The starting design is a 79-residue helical minibinder against a Pedobacter protein containing a bacteriophage CI repressor N-terminal domain. All structures and binding effects here are model predictions, not experimental findings.

Target sequence: MVEKIDKTLILNRIKSHYKFKSDVQLAKFFGIAGTTLSNWYVRDTMNYDLVFTKCGELNPNWIVFGEGKPTKGYPNLEDTPFSITEEVLEKIKSAKDMEIARLQELLASHEATIAAQAIAMEAMKKLLDLQGKG

Starting design: SDIERLFASPGGARALERLLASVVEEEREREEADEEERKRRALDRLAWYMRMFIKQNDDVEDLLRANAAYLRIWREVAQ

Predicted starting complex, target first:
Amino acid sequence: MVEKIDKTLILNRIKSHYKFKSDVQLAKFFGIAGTTLSNWYVRDTMNYDLVFTKCGELNPNWIVFGEGKPTKGYPNLEDTPFSITEEVLEKIKSAKDMEIARLQELLASHEATIAAQAIAMEAMKKLLDLQGKG
Amino acid sequence: SDIERLFASPGGARALERLLASVVEEEREREEADEEERKRRALDRLAWYMRMFIKQNDDVEDLLRANAAYLRIWREVAQ
Repeated sequence: MVEKIDKTLILNRIKSHYKFKSDVQLAKFFGIAGTTLSNWYVRDTMNYDLVFTKCGELNPNWIVFGEGKPTKGYPNLEDTPFSITEEVLEKIKSAKDMEIARLQELLASHEATIAAQAIAMEAMKKLLDLQGKG
Repeated sequence: SDIERLFASPGGARALERLLASVVEEEREREEADEEERKRRALDRLAWYMRMFIKQNDDVEDLLRANAAYLRIWREVAQ
């Protein structure tokens, strides 16, 4: 499942960090027209390169995902190729765990069906035995 | 945005790879920063876009392809 990035949350985190009280101040900070910034809110879009350029001292993970500290020492250890590869592997593991859980549920459903069929067959066998003896 | 949509699509790893290559070229040509600053910015931007991709794409093969591209390009920048 793909998690949507909420640009309004990003913009609100940035306003809060810089203590901006209005979108007029935020648009001025980015060097863009107020209408351009309004379109980012309305369309849930963003010029990411502009934001990271203007907010160069801020932790990009914090800007986008709200993770870690707002400011940081560079380079951020959370952004190393080792940490990125671990995130990929964790997502793959999570996907495989979900598939295993799904298969286990399917197996349990089949086992219940087989058990129900066995009960029905035993009942039929008893009925047939009564007919043959009677 | 268009970037999120491309990342989520089948074959999104190609879109990511193109974007990462573009980032490296853009930072290499930035004239007002010294080489270490350009390198640091490039590595940060690579990681940021890669994390964005990881959040947007659930396909195991695309994730592996994207990670391979990220590591290759990272190595080119960081060497």

The binder's third helix lies across target Tyr48, Phe52, Pro60, Val64 and Phe65. The following loop meets target Lys91, and the fourth helix runs along target Pro81, Ile84, Val88 and Ile92. From the first helix, binder Glu4 reaches target Lys7. Each mutant is made from, and compared with, the working design, meaning the best so far.

## Mutant 1: Y49W, K55P, D58L, L63H

Binder Tyr49 hydrogen-bonds to target Asp49, and binder Lys55, Asp58 and Leu63 cover target Phe65, Lys91 and Ile92. If these mutations were made, binding would probably be severely compromised. The model cannot place the mutant reliably. Proline may disrupt the third helix, and leucine cannot keep the salt bridge to target Lys91.

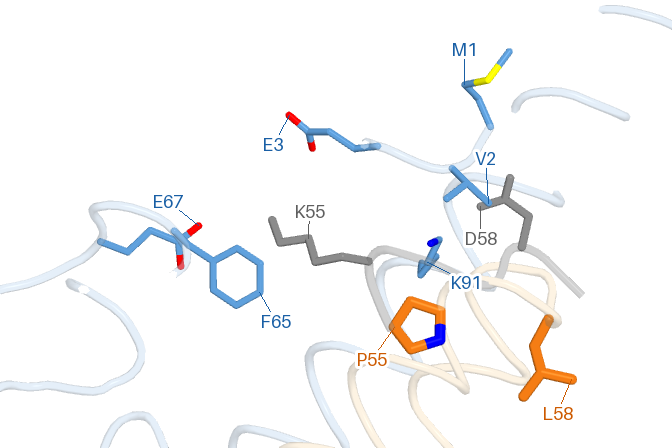
D58L and K55P overlaid on the working design's pose, with old side chains gray, new ones orange and target residues, including Phe65 and Lys91, blue. In every panel, a dashed line is a polar contact in that particular model; only those that persist from model to model count as bonds in the text.

## Mutant 2: E4S, R45H, K55Y, Q56G

Binder Glu4 touches target Lys7 and Tyr48, and binder Lys55 rests on target Phe65, while binder Arg45 and Gln56 make little contact. Predicted binding with these mutations worsens sharply. No dependable pose emerges, though losing the salt bridge to target Lys7 may contribute.

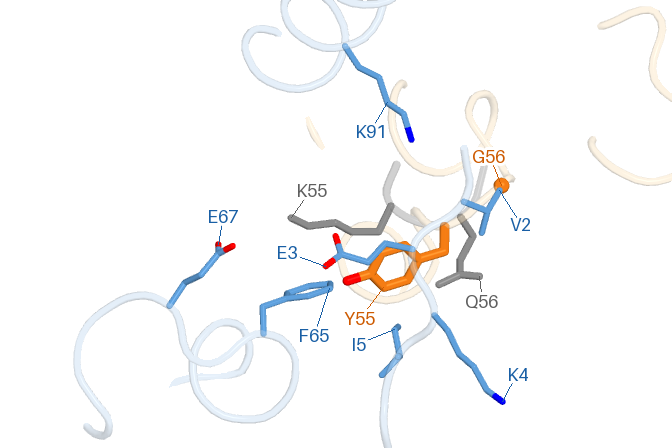
K55Y and Q56G overlaid on the working design's pose near target Glu3, Ile5 and Phe65.

## Mutant 3: M50K, I54S

Binder Met50 lies against target Ile84, and binder Ile54 against target Val88 and Lys91. The pair is predicted to leave a much weaker binder. Its placement is uncertain, but a charge and a small polar group probably suit this hydrophobic surface poorly.

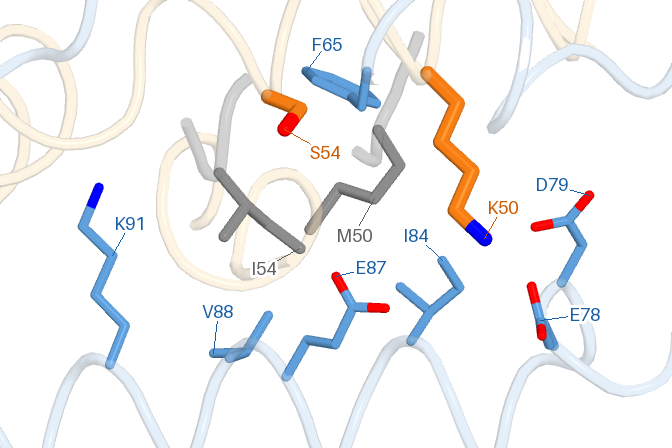
I54S and M50K overlaid on the working design's pose near target Ile84, Val88 and Lys91.

## Mutant 4: R41K, Y70I

Binder Arg41 grazes target Thr53, while binder Tyr70 covers target Pro81 and Ile84. From what the model says, these mutations likely diminish binding greatly. With no reliable complex to inspect, the lost aromatic ring is only a plausible suspect.

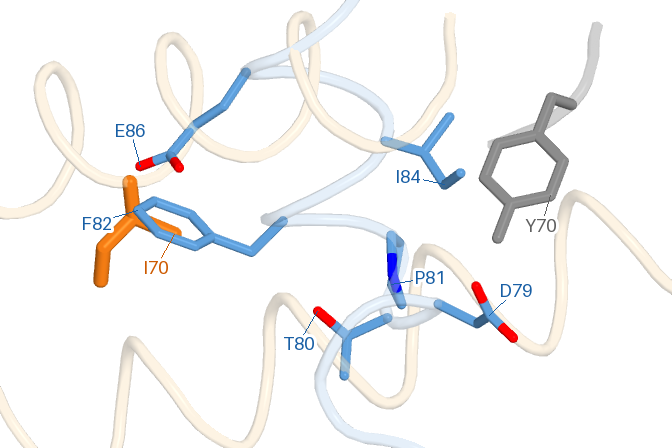
Y70I overlaid on the working design's pose near target Pro81 and Ile84.

## Mutant 5: R40N, D58Q

Binder Arg40 leans on target Tyr74, and binder Asp58 forms a salt bridge with target Lys91. If both were replaced, binding would probably suffer badly. The pose is unresolved. Asparagine may be too short to reach the ring, and glutamine lacks the charge for the bridge.

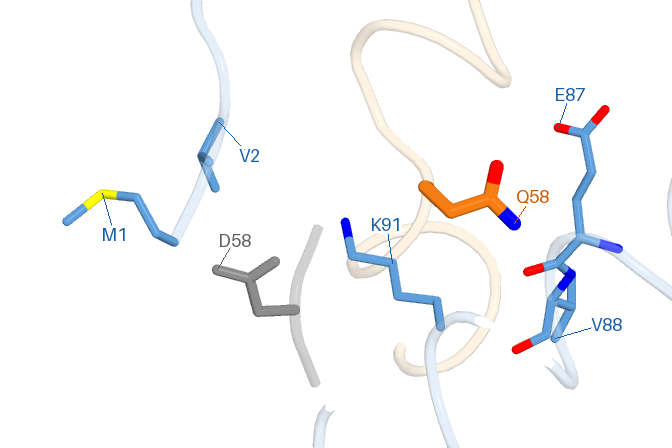
D58Q overlaid on the working design's pose near target Met1 and Lys91.

## Mutant 6: R40Y, W48M

In the still unchanged starting design, binder Arg40 meets target Tyr74, and binder Trp48 sits among target Tyr48, Phe52, Pro60 and Val64. Predicted binding with this pair improves greatly, and it becomes the working design.

Binder Tyr40 touches target Leu77 as well as Tyr74, and binder Met48 fits against target Phe52, Pro60, Asn61 and Val64. Binder Met52 also reaches target Val64, and the backbone of binder Asp44 bonds to target Asn61, although binder Tyr49 loses its hydrogen bond. Flexible methionine may let the helix settle while tyrosine widens the contact, but their effects cannot be separated.

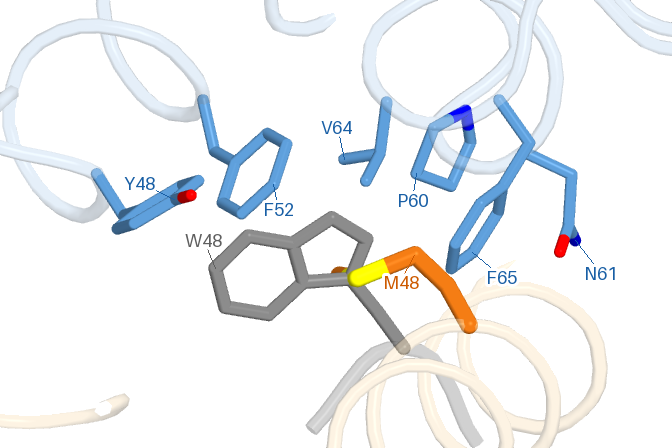
W48M among target Tyr48, Phe52, Pro60, Asn61 and Val64.

## Mutant 7: D58Q, L63F

Binder Asp58 now bonds to the backbone of target Met1 and pairs with target Lys91, while binder Leu63 touches target Lys91 and Ile92. These mutations are expected to leave the binder far weaker. No trustworthy pose results. Removing the charge or crowding the target helix with a ring could be responsible.

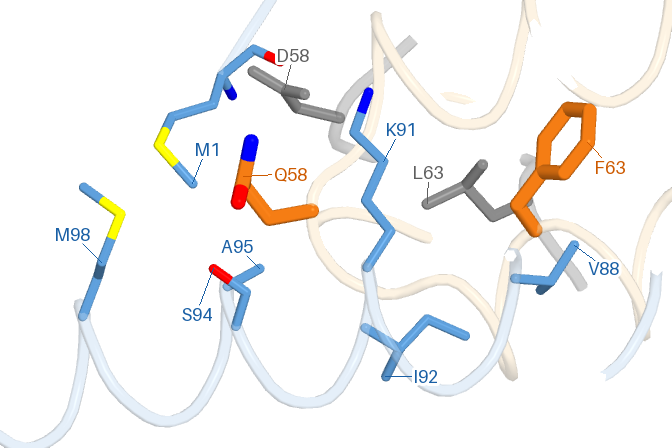
D58Q and L63F overlaid on the working design's pose near target Met1, Lys91 and Ile92.

## Mutant 8: R30F, Y49L, R51L, N57Y

Binder Arg30 brushes target Gly56, binder Tyr49 touches target Phe52, and the backbone of binder Asn57 bonds to target Lys91. Binder Arg51 lies on target Phe65 and Ile84 and pairs with target Glu67 and Glu87. According to the model, this set likely diminishes binding severely. The complex is uncertain, but losing the arginine's salt bridges is a reasonable explanation.

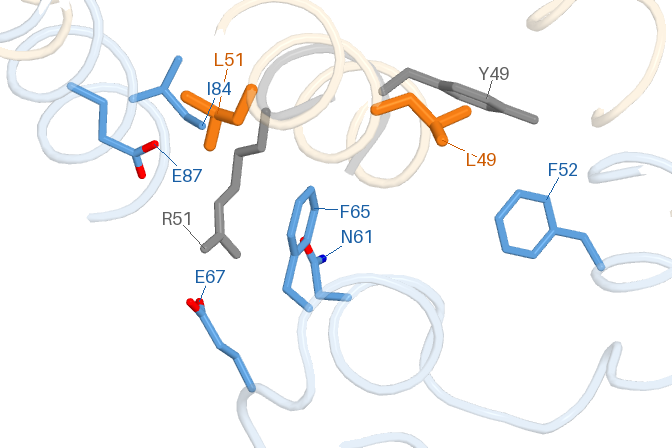
R51L and Y49L overlaid on the working design's pose near target Phe52, Glu67 and Glu87.

## Mutant 9: D44S, R45Y

Binder Asp44 and Arg45 both touch target Pro60, and the aspartate's backbone bonds to target Asn61. If these mutations were made, binding would probably be improved, so both are carried forward.

Binder Ser44 keeps the aspartate's contacts, binder Tyr45 adds target Phe52, and the backbone of binder Met48 gains a hydrogen bond to target Asn61. Binder Glu26 no longer sits near the like-charged target Asp49, though some packing on target Gly56 and Leu77 is lost. Better coverage of the hydrophobic patch may explain the gain.

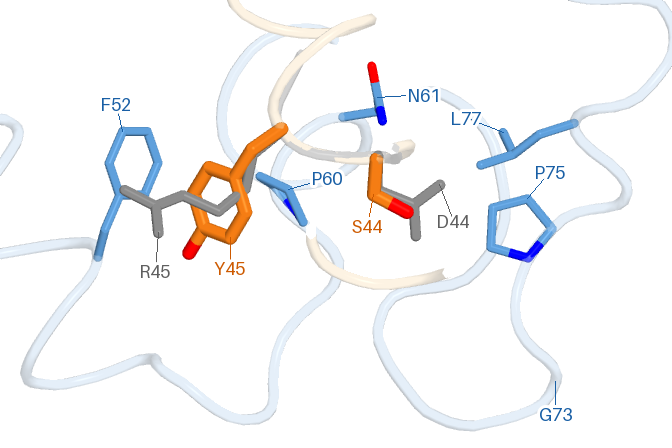
D44S and R45Y beside target Phe52, Pro60 and Asn61.

## Mutant 10: V60E, W74F

Binder Val60 contacts target Ile92 and Lys96, and binder Trp74 rests on target Pro81. Predicted binding with this pair holds, and the working design stays. Binder Glu60 still touches target Ile92 and forms a salt bridge with target Lys96, while binder Phe74 keeps the proline contact. The bridge may only repay the cost of shedding water, or the mutations may offset each other.

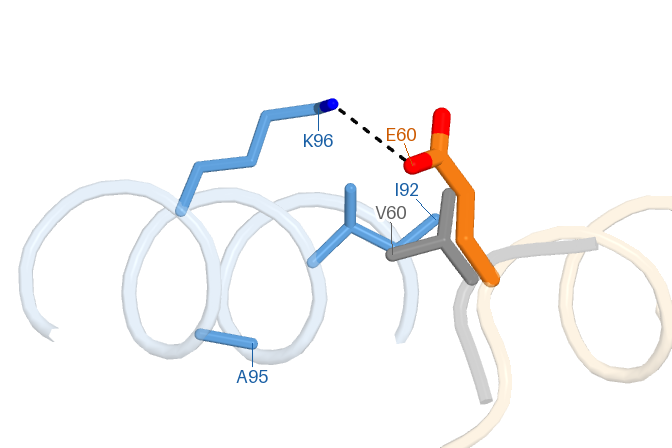
V60E beside target Ile92, Ala95 and Lys96.

## Mutant 11: K55R, N67Q

Binder Lys55 touches target Phe65 and pairs with target Glu3, while binder Asn67 bonds to target Thr85 and touches target Val88. The mutations leave a binder predicted to be about equally good, and are not kept. Both new residues preserve those contacts, and binder Arg55 adds a salt bridge to target Glu67. Similar chemistry seems to do a similar job.

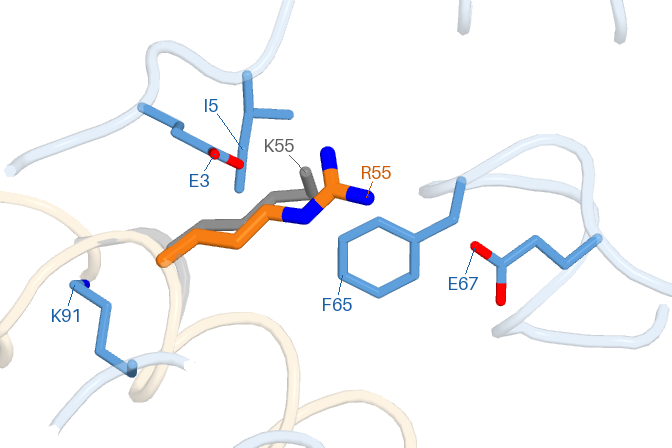
K55R beside target Glu3, Phe65 and Glu67.

## Mutant 12: E4K, D58K

Binder Glu4 pairs with target Lys7 and bonds to target Tyr48, and binder Asp58 bonds to the backbone of target Met1. From what the model says, reversing both charges likely diminishes binding. Binder Lys4 makes no lasting contact, and binder Lys58 only skims target Val2 and Ala95. Positive charges are probably unwelcome near target Lys7 and Lys91.

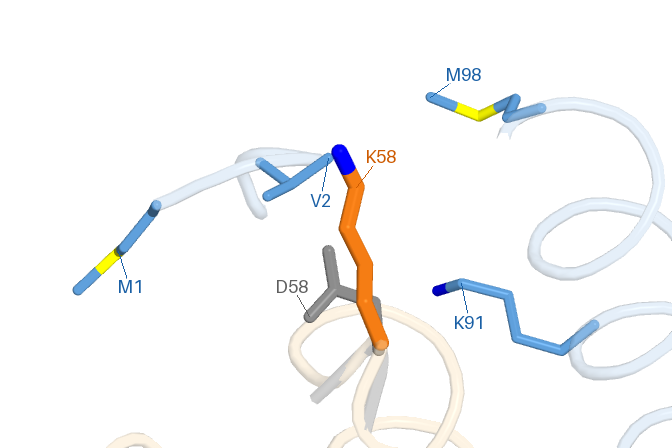
D58K near target Met1, Val2 and Lys91.

## Mutant 13: Y45Q, D58E

Binder Tyr45 covers target Phe52 and Pro60, while binder Asp58 holds target Met1. If these mutations were made, binding would probably be compromised. Binder Gln45 scarcely reaches the patch, binder Glu58 shifts its hydrogen bond to the backbone of target Val2, and binder Ser44 and Met48 lose their backbone bonds to target Asn61. The missing ring may loosen the helix, though the longer acid could also matter.

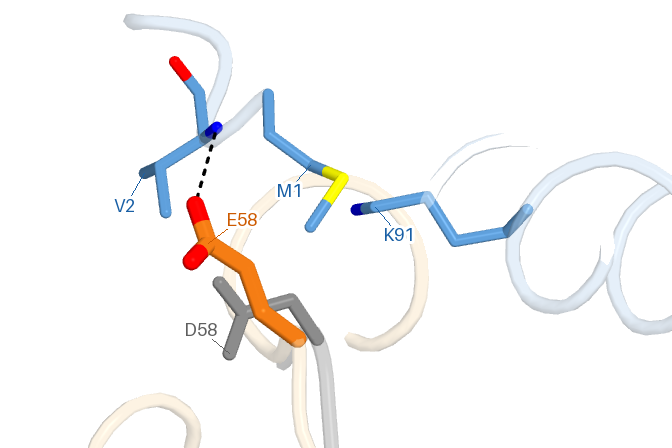
D58E near target Met1, Val2 and Lys91.

## Mutant 14: R41Q, A47P

Binder Arg41 bonds to the backbone of target Gly56, and binder Ala47 lightly touches target Asn61, Thr80 and Ile84. Modelled binding with this pair worsens. Binder Gln41 turns to target Lys72 and binder Pro47 meets target Asp79, while the backbone bond from binder Met48 to target Asn61 disappears. Proline probably distorts the helix at the center of the interface.

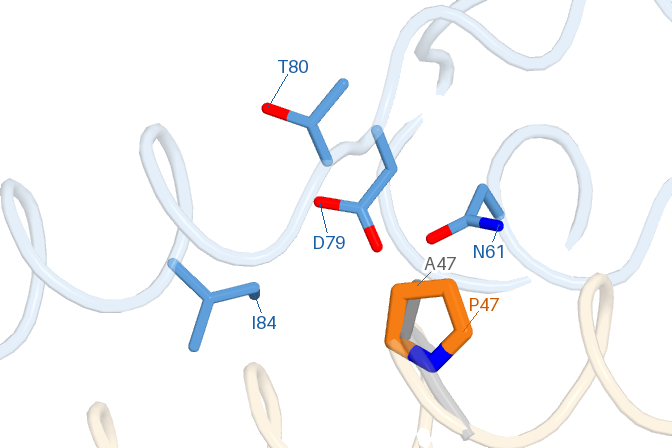
A47P near target Asn61, Asp79, Thr80 and Ile84.

## Mutant 15: M50W, R51V, V60T, L64F

Binder Met50 and Arg51 touch target Ile84, with the arginine also bridging to target Glu67 and Glu87. Binder Val60 and Leu64 meet target Ile92. The set is predicted to leave a far weaker binder. Binder Trp50 adds target Val88, but binder Val51 retains only nonpolar contacts and binder Phe64 hardly meets target Ile92. Lost salt bridges and ill-fitting bulk may both contribute.

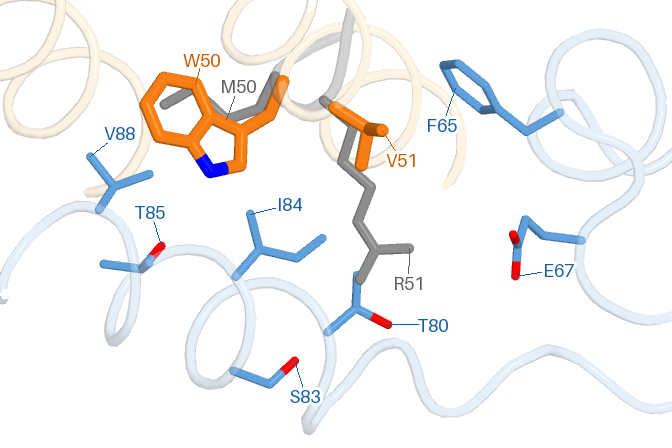
R51V and M50W near target Phe65, Glu67, Ile84 and Val88.

## Mutant 16: Y45R, D58L

Binder Tyr45 spans target Phe52 and Pro60, and binder Asp58 hydrogen-bonds to target Met1. The model suggests these mutations likely diminish binding. Binder Arg45 keeps only the proline contact, and binder Leu58 touches target Met1 and Val2 without a hydrogen bond. Binder Met48 again loses its bond to target Asn61, consistent with the tyrosine helping to seat the helix, although neither mutation is tested alone.

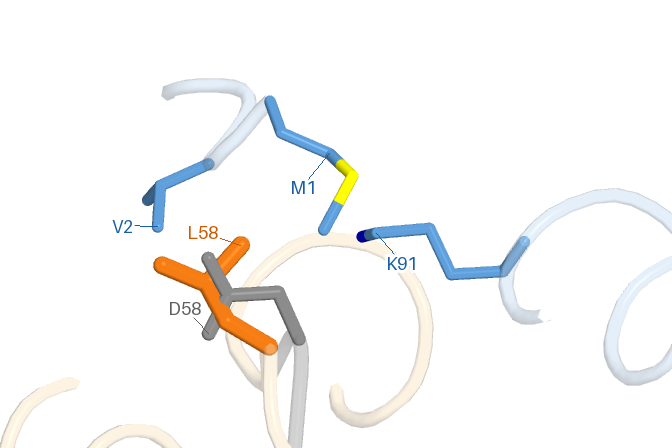
D58L near target Met1, Val2 and Lys91.

## Mutant 17: Y49R, I54L

Binder Tyr49 rests on target Phe52, and binder Ile54 on target Val88. If both mutations were made, binding would probably be heavily compromised. Binder Arg49 trades the ring contact for a salt bridge to target Asp49, and binder Leu54 touches target Glu87 and Val88. These local contacts do not explain so large a drop, but the separation of binder Glu4 from target Lys7 and Tyr48 may contribute.

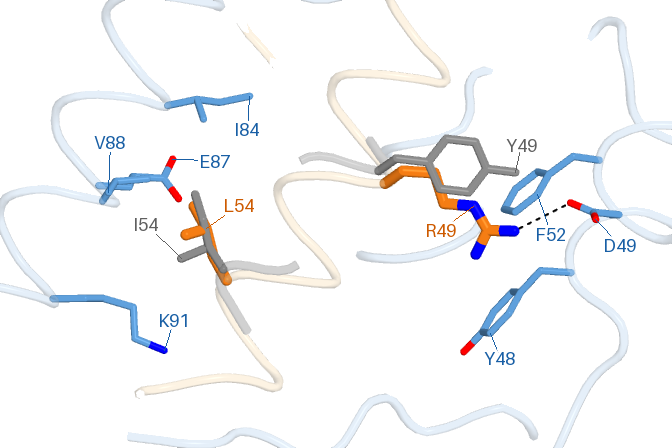
I54L and Y49R near target Asp49, Phe52, Glu87 and Val88.

## Mutant 18: N57S, V60E, N67L, Y70F

Binder Asn57 bonds through its backbone to target Lys91, and binder Val60 touches target Ile92 and Lys96. Binder Asn67 bonds to target Thr85, and binder Tyr70 covers target Pro81 and Ile84. Predicted binding with this set improves, and it becomes the working design.

Binder Ser57 keeps the backbone bond, binder Glu60 pairs with target Lys96, binder Leu67 lies on target Thr85 and Val88, and binder Phe70 retains target Ile84. Binder Trp74 gains target Pro75 and Leu77. Since V60E brings no evident gain in mutant 10, a more hydrophobic fourth-helix face is a plausible cause, though no mutation is isolated.

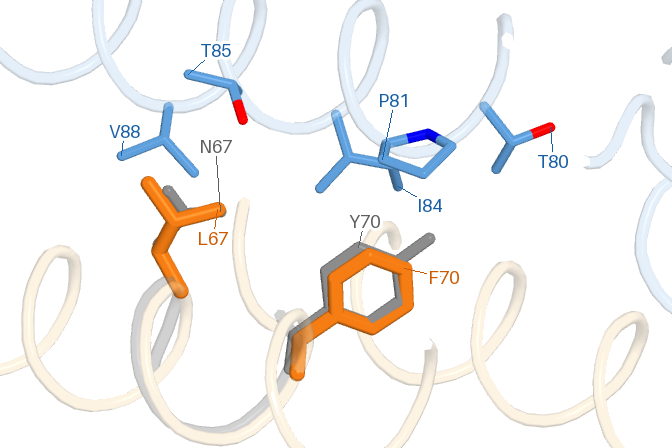
N67L and Y70F beside target Pro81, Ile84, Thr85 and Val88.

## What the target wants

The best design overall is mutant 18, which carries R40Y, D44S, R45Y, W48M, N57S, V60E, N67L and Y70F and is predicted to bind far better than the start.

Final design: SDIERLFASPGGARALERLLASVVEEEREREEADEEERKYRALSYLAMYMRMFIKQSDDEEDLLRALAAFLRIWREVAQ

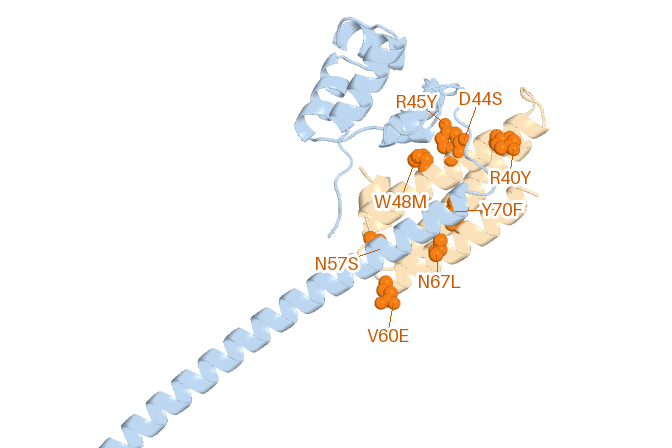
The whole final complex, with the target pale blue, the binder pale orange and side chains that differ from the start as orange spheres.

The predictions favor a third helix that covers target Phe52, Pro60 and Val64 while its backbone bonds to target Asn61. On the binder, that means methionine at 48, tyrosines at 45 and 49, and a small serine at 44, with another tyrosine at 40 for target Tyr74 and Leu77. Along target Pro81 to Ile92, they favor aliphatic side chains at binder positions 50, 54, 63, 64 and 67, and aromatic rings at 70 and 74.

Around this core, they favor binder Glu4 facing target Lys7, binder Arg51 between target Glu67 and Glu87, lysine or arginine at binder position 55 for target Glu3, and binder Asp58 by the target's amino terminus. They disfavor proline in the third helix, polar replacements at binder positions 50 and 54, bulky rings at 50, 63 and 64, and replacing binder Glu4, Arg51 or Asp58. Every mutant combines mutations, so these preferences are inferences, and a new salt bridge does not by itself signal better predicted binding.